# Shaping a minibinder against a DUF3219 protein

A phenylalanine on a short stretch of helix marks this site, alongside a strand and loops that offer both nonpolar side chains and backbone hydrogen-bonding groups. The target is a DUF3219 domain-containing protein from Bacillales, possibly just one domain of it, and the binder is a helical miniprotein of 63 residues.

Target sequence: MALQISTSVEVYGTQLMFVNSYHQIDLINGNKEGLSMTVSVYDNHLKGNLIEQRSYSFVPSVAIDALNFIAQGYIYLKAQPEYAGAVDIIEEGITA

Starting binder: NSMSAKEAFEANPNAFLVWLMKEFGVFSADRLENMTPEDADEIMEEYGVTEEEFSRDYRDFMA

Here is the predicted structure of the unmutated complex.
Amino acid sequence: MALQISTSVEVYGTQLMFVNSYHQIDLINGNKEGLSMTVSVYDNHLKGNLIEQRSYSFVPSVAIDALNFIAQGYIYLKAQPEYAGAVDIIEEGITA
Amino acid sequence: NSMSAKEAFEANPNAFLVWLMKEFGVFSADRLENMTPEDADEIMEEYGVTEEEFSRDYRDFMA
């Protein structure tokens, strides 16, 4: 699972635009009071180049009927200003 | 009675996985997303955690 959205990163004072960059939660840690996620930003869905890594934190729901916390993580990301308008991408192991 | 990691995962996957992260640190999202109940028991064996130790610690976490 991942998000697709165009993003800009600043490199030495210059903004670089990456159209349809691929944003994926790669690492996660924490406890019931908060989960920290490392979001890896790749140049596109082929994941050829890692552009940036970002950190986000949210309080997970551990209710029996809650979505899995990775899905919760992507919902949290889409609520952030930099992910407004992001599109869900579901990765399947068989689409290689 | 004691509870296995497999049983805890089956009962509430999110709660078990949060406990796992609290106890053992950082995990790849892919590993957690693809974890099976059998994997939960295997991880306890890998870390040398007995079912009795797990059950006590997990119950305290869930309290």

All structures and binding effects described here are predictions, not measurements. Each design alters the running best, initially the starting binder, and is compared with it.

## Design 1

Is the binder predicted to bind the target better with N to A at position 14? No, far worse.

In helix 2, the binder's N14 rests against target V62, N68 and F69 and hydrogen-bonds to the backbone of L67 and F69. With alanine, no reliable bound structure emerges. A methyl group cannot make those bonds, which suggests that the amide helps anchor the binder. N14 stays.

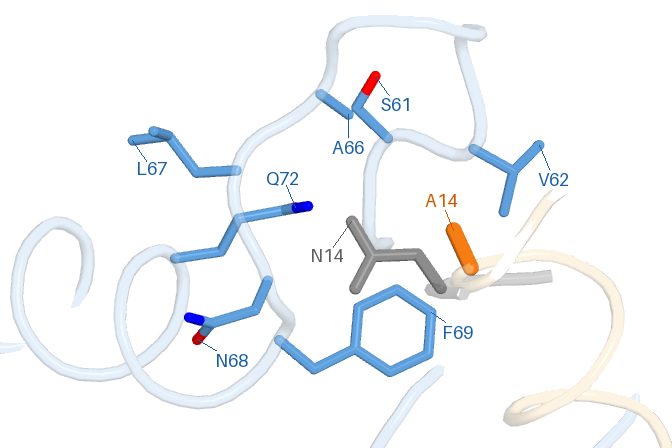
N to A at binder position 14 near target V62, L67, N68 and F69, with the old side chain gray, the new one orange and target residues blue. The close-ups each come from a single predicted structure, whose polar contacts are dashed; the text counts only contacts that most of the models share.

## Design 2

How would V to I at position 18 change the binder's modelled engagement with the target? It strengthens engagement.

Valine, in helix 2, touches target N31, K32 and V62. Isoleucine keeps N31 and K32, leaves V62 and reaches L35, P60 and F69. Its extra carbon probably fills nonpolar space that valine leaves open. This design becomes the running best.

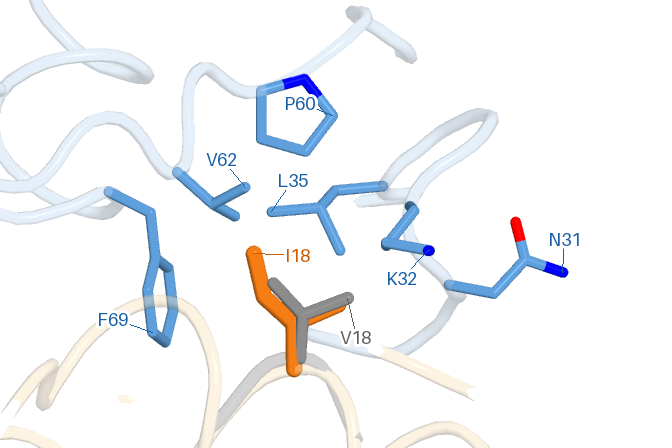
V to I at position 18, with target N31, K32, L35, P60, V62 and F69.

## Design 3

True or false: with M to H at position 21 and A to E at position 63, the binder is no longer expected to bind as well as the running best. True, it is expected to bind far less well.

The binder's M21, in helix 2, lies against target I28, N29, L35 and F69, while its terminal A63 only grazes target K32. The variant has no dependable placement on the target. A polar histidine may suit that largely hydrophobic patch poorly, but the two changes cannot be separated. Neither is kept.

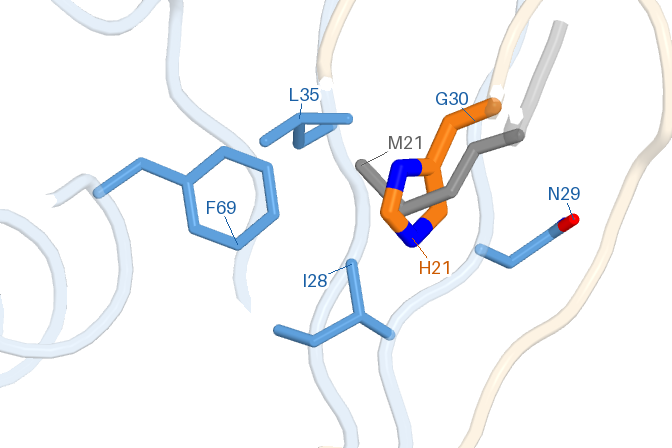
M to H at position 21, with target I28, N29, L35 and F69.

## Design 4

Consider A to V at position 15 with E to D at position 33. Do they raise, lower or preserve predicted binding? They lower it.

Position 15, in helix 2, meets target V62 either way. In helix 3, aspartate keeps glutamate's contact with target I70 and adds a hydrogen bond to N68. Despite some new packing by binder A29 and L32, binder N14 loses target N68 and its bond to F69, and binder I18 loses target L35. These losses may outweigh the gains, though neither change can be singled out. Both are dropped.

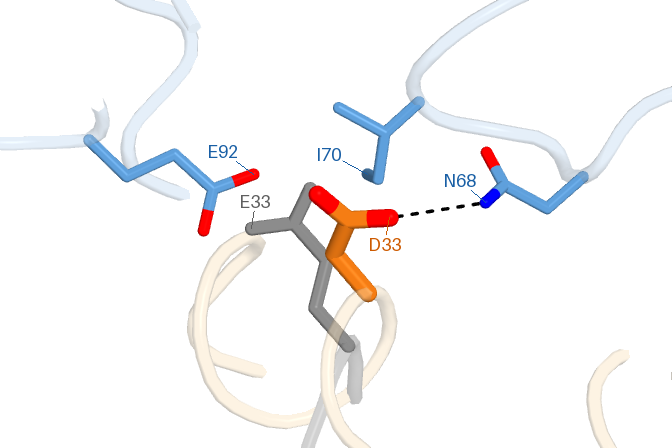
E to D at position 33, with target N68, I70 and E92.

## Design 5

What is the computed effect on binding of L to F at position 32? Decline.

Leucine, in helix 3, leans on target F69, whereas phenylalanine meets I28 instead. Binder A29 picks up target I70, but binder N14 loses target N68 and its bond to F69, and binder I18 loses target P60. The rigid ring seems to shift how the binder sits. L32 stays.

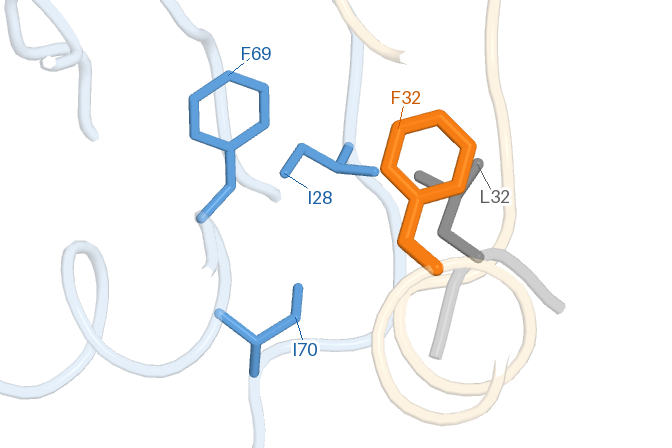
L to F at position 32, with target I28, F69 and I70.

## Design 6

Does the modelled binder bind better with V to L at position 26? No, worse.

Both side chains reach from the loop after helix 2 to target L27 and N29. Leucine adds nonpolar bulk without finding a new partner, and the contacts do not explain the drop. V26 stays.

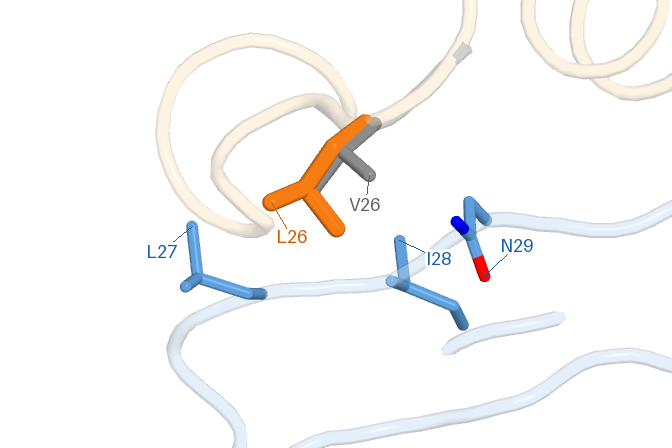
V to L at position 26, with target L27, I28 and N29.

## Design 7

How is K to R at position 22 predicted to affect engagement with the target? It weakens engagement.

Both residues, in helix 2, touch target N31 and make a backbone-to-backbone hydrogen bond with G30. The positive charge is also preserved, so the cause is not apparent from the contacts. K22 stays.

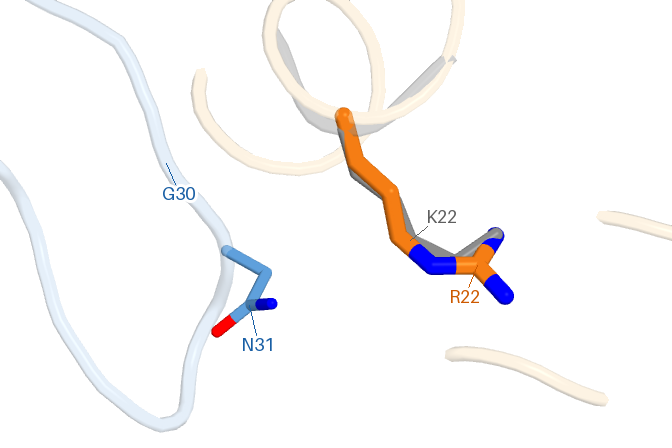
K to R at position 22, with target G30 and N31.

## Design 8

True or false: with L to W at position 32, predicted binding falls short of the running best. True, it falls far short.

Where leucine nestles against target F69, tryptophan leaves the binder without a credible docked position. Together with the phenylalanine result, this suggests that the space is poorly shaped for aromatic rings, especially large ones. The change is dropped.

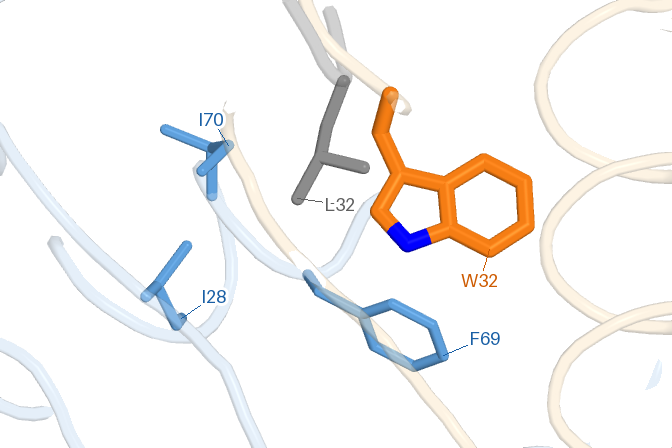
L to W at position 32, with target I28, F69 and I70.

## Design 9

Consider I to M at position 18. Is it expected to raise, lower or preserve binding? Lower it.

Methionine keeps all of isoleucine's target partners and adds V62, and binder A29 gains target I70. However, binder L32 slips from target F69 to I28, and binder N14 loses target N68 and its bond to F69. The longer chain may win its extra contact at its neighbours' expense. I18 stays.

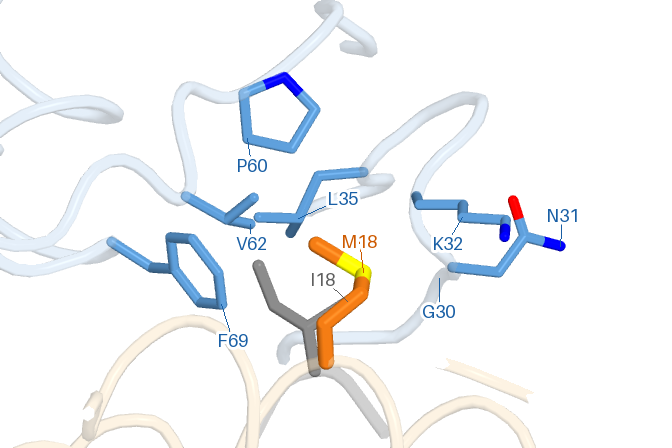
I to M at position 18, with target N31, K32, L35, P60, V62 and F69.

## Design 10

What verdict describes the predicted binding consequence of V to F at position 26? Decline.

Phenylalanine keeps valine's contact with target L27 but loses N29. The backbone hydrogen bonds from binder K22 to target G30 and from binder F27 to target I28 disappear, as does binder M21's contact with target L35. The ring may push the loop away from the target's strand. V26 stays.

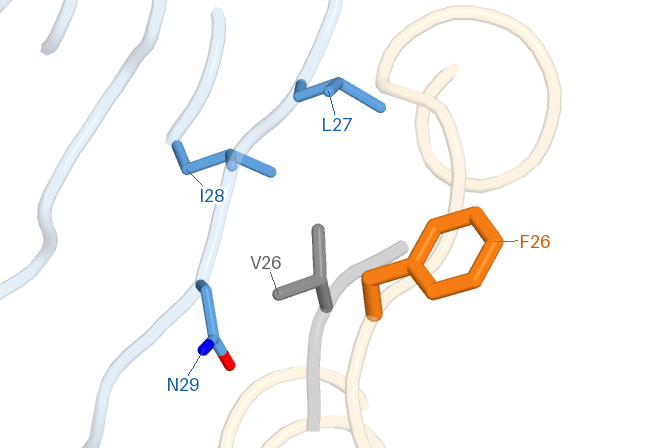
V to F at position 26, with target L27, I28 and N29.

## Design 11

Is binding predicted to be better with M to L at position 21 and I to L at position 43? Yes, better.

L21 retains methionine's contacts with target I28 and F69 while giving up N29 and L35, and binder L32 gains target I28. Position 43, in helix 4, has no lasting contact with the target in either form. The shorter L21 may let helix 3 settle closer, or L43 may act through the binder's fold, so the credit belongs to the pair. Both enter the running best.

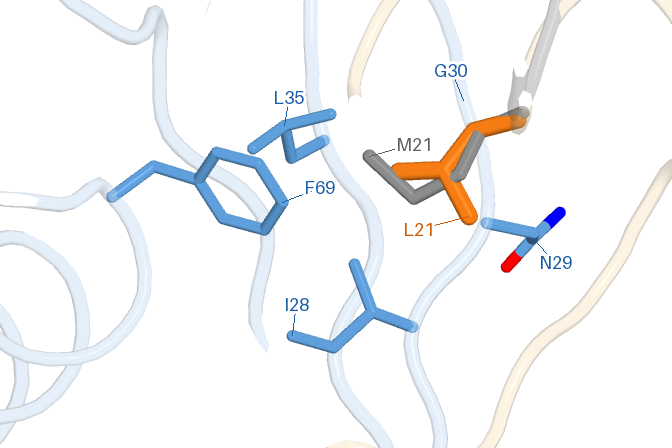
M to L at position 21, with target I28, N29, L35 and F69.

## Design 12

How would N to S at position 14 alter the computed engagement? It weakens engagement greatly.

Serine still hydrogen-bonds to the backbone of target F69, but it loses the bond to L67 and the packing against V62, N68 and F69. A polar group alone is apparently not enough without asparagine's reach. N14 stays.

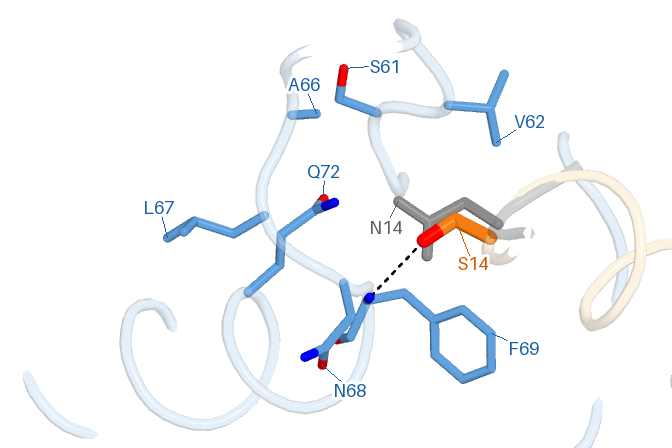
N to S at position 14, with target V62, L67, N68 and F69.

## Design 13

True or false: with N to R at position 14, the modelled binder no longer binds as well as the running best. True, it binds much less well.

Arginine preserves the packing and the bond to target L67, but bonds to the backbone of A66 in place of F69. Binder A29 gains target I70, while binder A15, I18 and L21 lose target V62, P60 and F69, respectively. The long side chain probably displaces helix 2. Alongside alanine and serine, this points to a need for both asparagine's length and its amide. N14 stays.

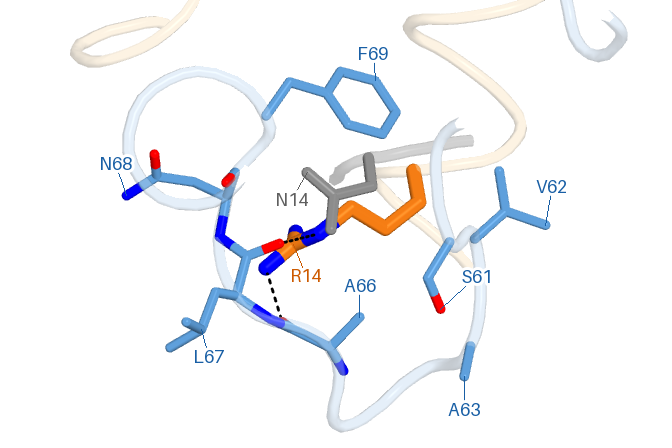
N to R at position 14, with target V62, A66, L67, N68 and F69.

## Design 14

Consider L to V at position 20. Does it raise, lower or preserve computed binding? It raises it.

Neither side chain at this helix 2 position stays in contact with the target. The interface differs only in that binder N12 touches target I64, as it does in the starting design. The benefit is presumably indirect, perhaps through the binder's internal packing. V20 joins the running best.

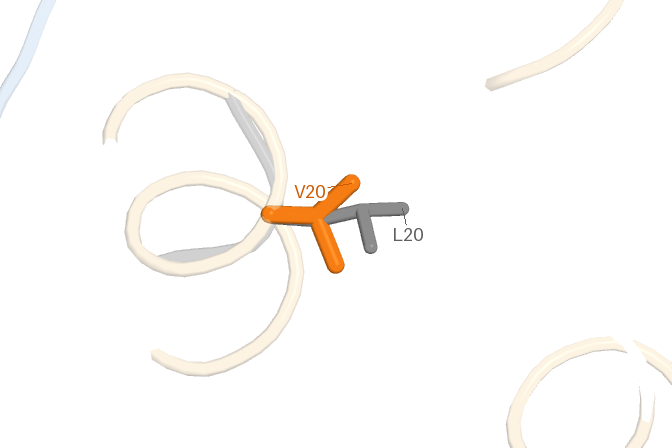
L to V at position 20, with no target residue close enough to be drawn.

## Design 15

What is the expected effect on binding of E to D at position 33 on its own? Decline, and a large one.

Aspartate still touches target I70, this time without a bond to N68. Binder A29 gains target I28, but binder I18 loses target N31 and K32, and binder K22 loses its backbone bond to target G30. Shortening the side chain may tilt the binder, loosening helix 2. E33 stays.

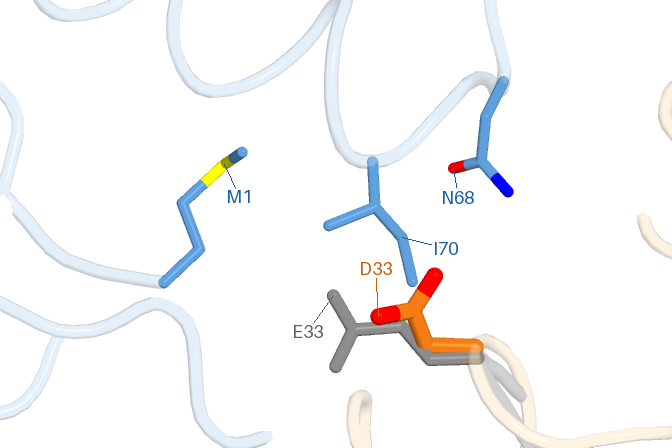
E to D at position 33, with target M1, N68 and I70.

## Design 16

Is the binder expected to bind better with V to A at position 26? No, about the same.

Alanine meets target L27 and N29 just as valine does, so valine's extra methyl groups seem to contribute little. With no clear gain, the running best keeps V26.

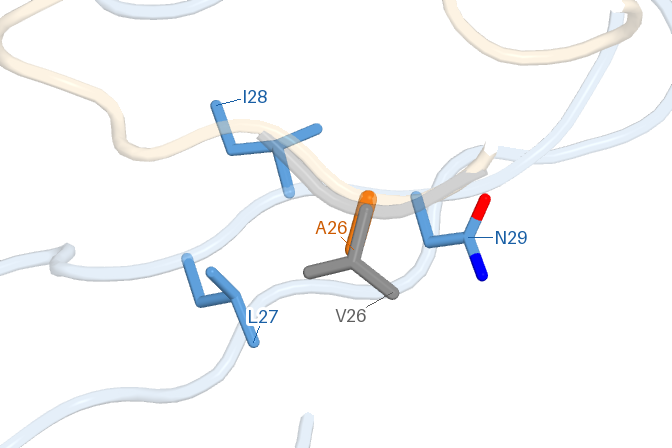
V to A at position 26, with target L27, I28 and N29.

## Design 17

How would V to Q at position 26 change predicted engagement? It leaves engagement essentially unchanged.

Glutamine also touches target L27 and N29. Since it is longer than valine, size alone is unlikely to explain the leucine and phenylalanine results on an earlier running best. The position may accept a flexible polar chain more readily than nonpolar bulk. V26 stays.

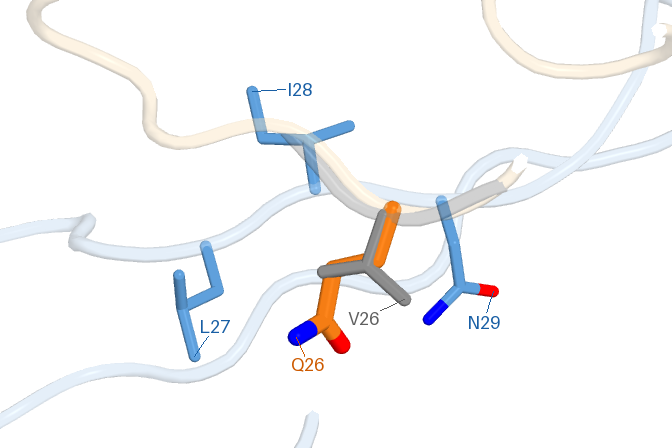
V to Q at position 26, with target L27, I28 and N29.

## Design 18

True or false: with L to E at position 32, modelled binding no longer matches the running best. True, it is far weaker.

Leucine now sits against target I28 and F69. Glutamate leaves I28, touches F69 and I70, and hydrogen-bonds to the F69 backbone. Binder N14 loses its own bond there and its contact with target N68, bonding to the backbone of target S61 instead. Binder A15 loses target V62, while binder A29 gains target I70. A charge among hydrophobic residues is probably costly, and the new bonds do not appear to compensate. L32 stays.

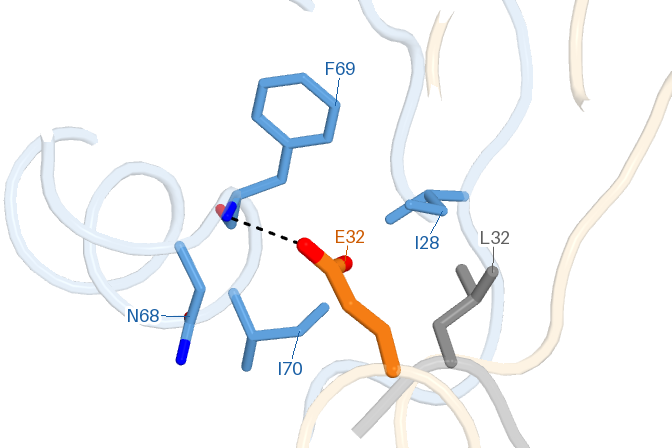
L to E at position 32, with target I28, N68, F69 and I70.

## Design 19

Consider A to I at position 29. Is it predicted to raise, lower or preserve binding? Lower it, sharply.

Alanine, in helix 3, lies against target I25 and D26 and shares a backbone hydrogen bond with D26. Isoleucine adds contacts with I28 and I70 but loses that bond. Binder F27 also loses its backbone bond to target I28, binder L32 loses its packing on the same residue, and binder N12 loses target I64. The branched side chain likely holds the two backbones apart. A29 stays.

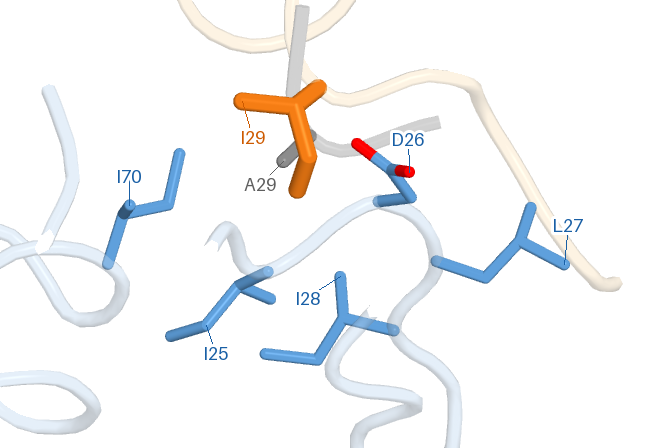
A to I at position 29, with target I25, D26, I28 and I70.

## What this target wants from a binder

The best overall is design 14, which carries V to I at position 18, L to V at position 20, M to L at position 21 and I to L at position 43. Its modelled interface is confident, and it is predicted to bind far better than the starting binder.

Final binder: NSMSAKEAFEANPNAFLIWVLKEFGVFSADRLENMTPEDADELMEEYGVTEEEFSRDYRDFMA

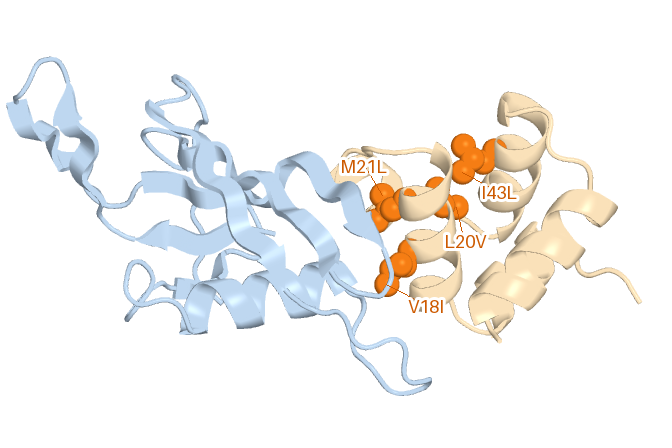
The final complex, with the target pale blue, the binder pale orange and the side chains that differ from the start shown as orange spheres.

The predictions favor aliphatic side chains around target F69, supplied by binder L17, I18, L21 and L32. Isoleucine does best of the residues tried at position 18, and leucine at position 32, where rings and glutamate are disfavored. L21 is supported only together with L43. Beside this cluster, the predictions strongly favor asparagine at position 14, bonded to the backbone of target L67 and F69.

They also favor keeping the backbone bonds from binder K22, F27 and A29 to target G30, I28 and D26. That suggests a small residue at position 29 and no bulky hydrophobe at position 26, where valine, alanine and glutamine fare alike. Lysine is preferred to arginine at position 22, and glutamate to aspartate at position 33. Binder N12 and F61 add bonds to target V62 and K32, but are untested.

Positions away from the interface can matter too, as V20 shows. Above all, the predictions favor avoiding changes that gain a local contact while disturbing N14 or the backbone pairing.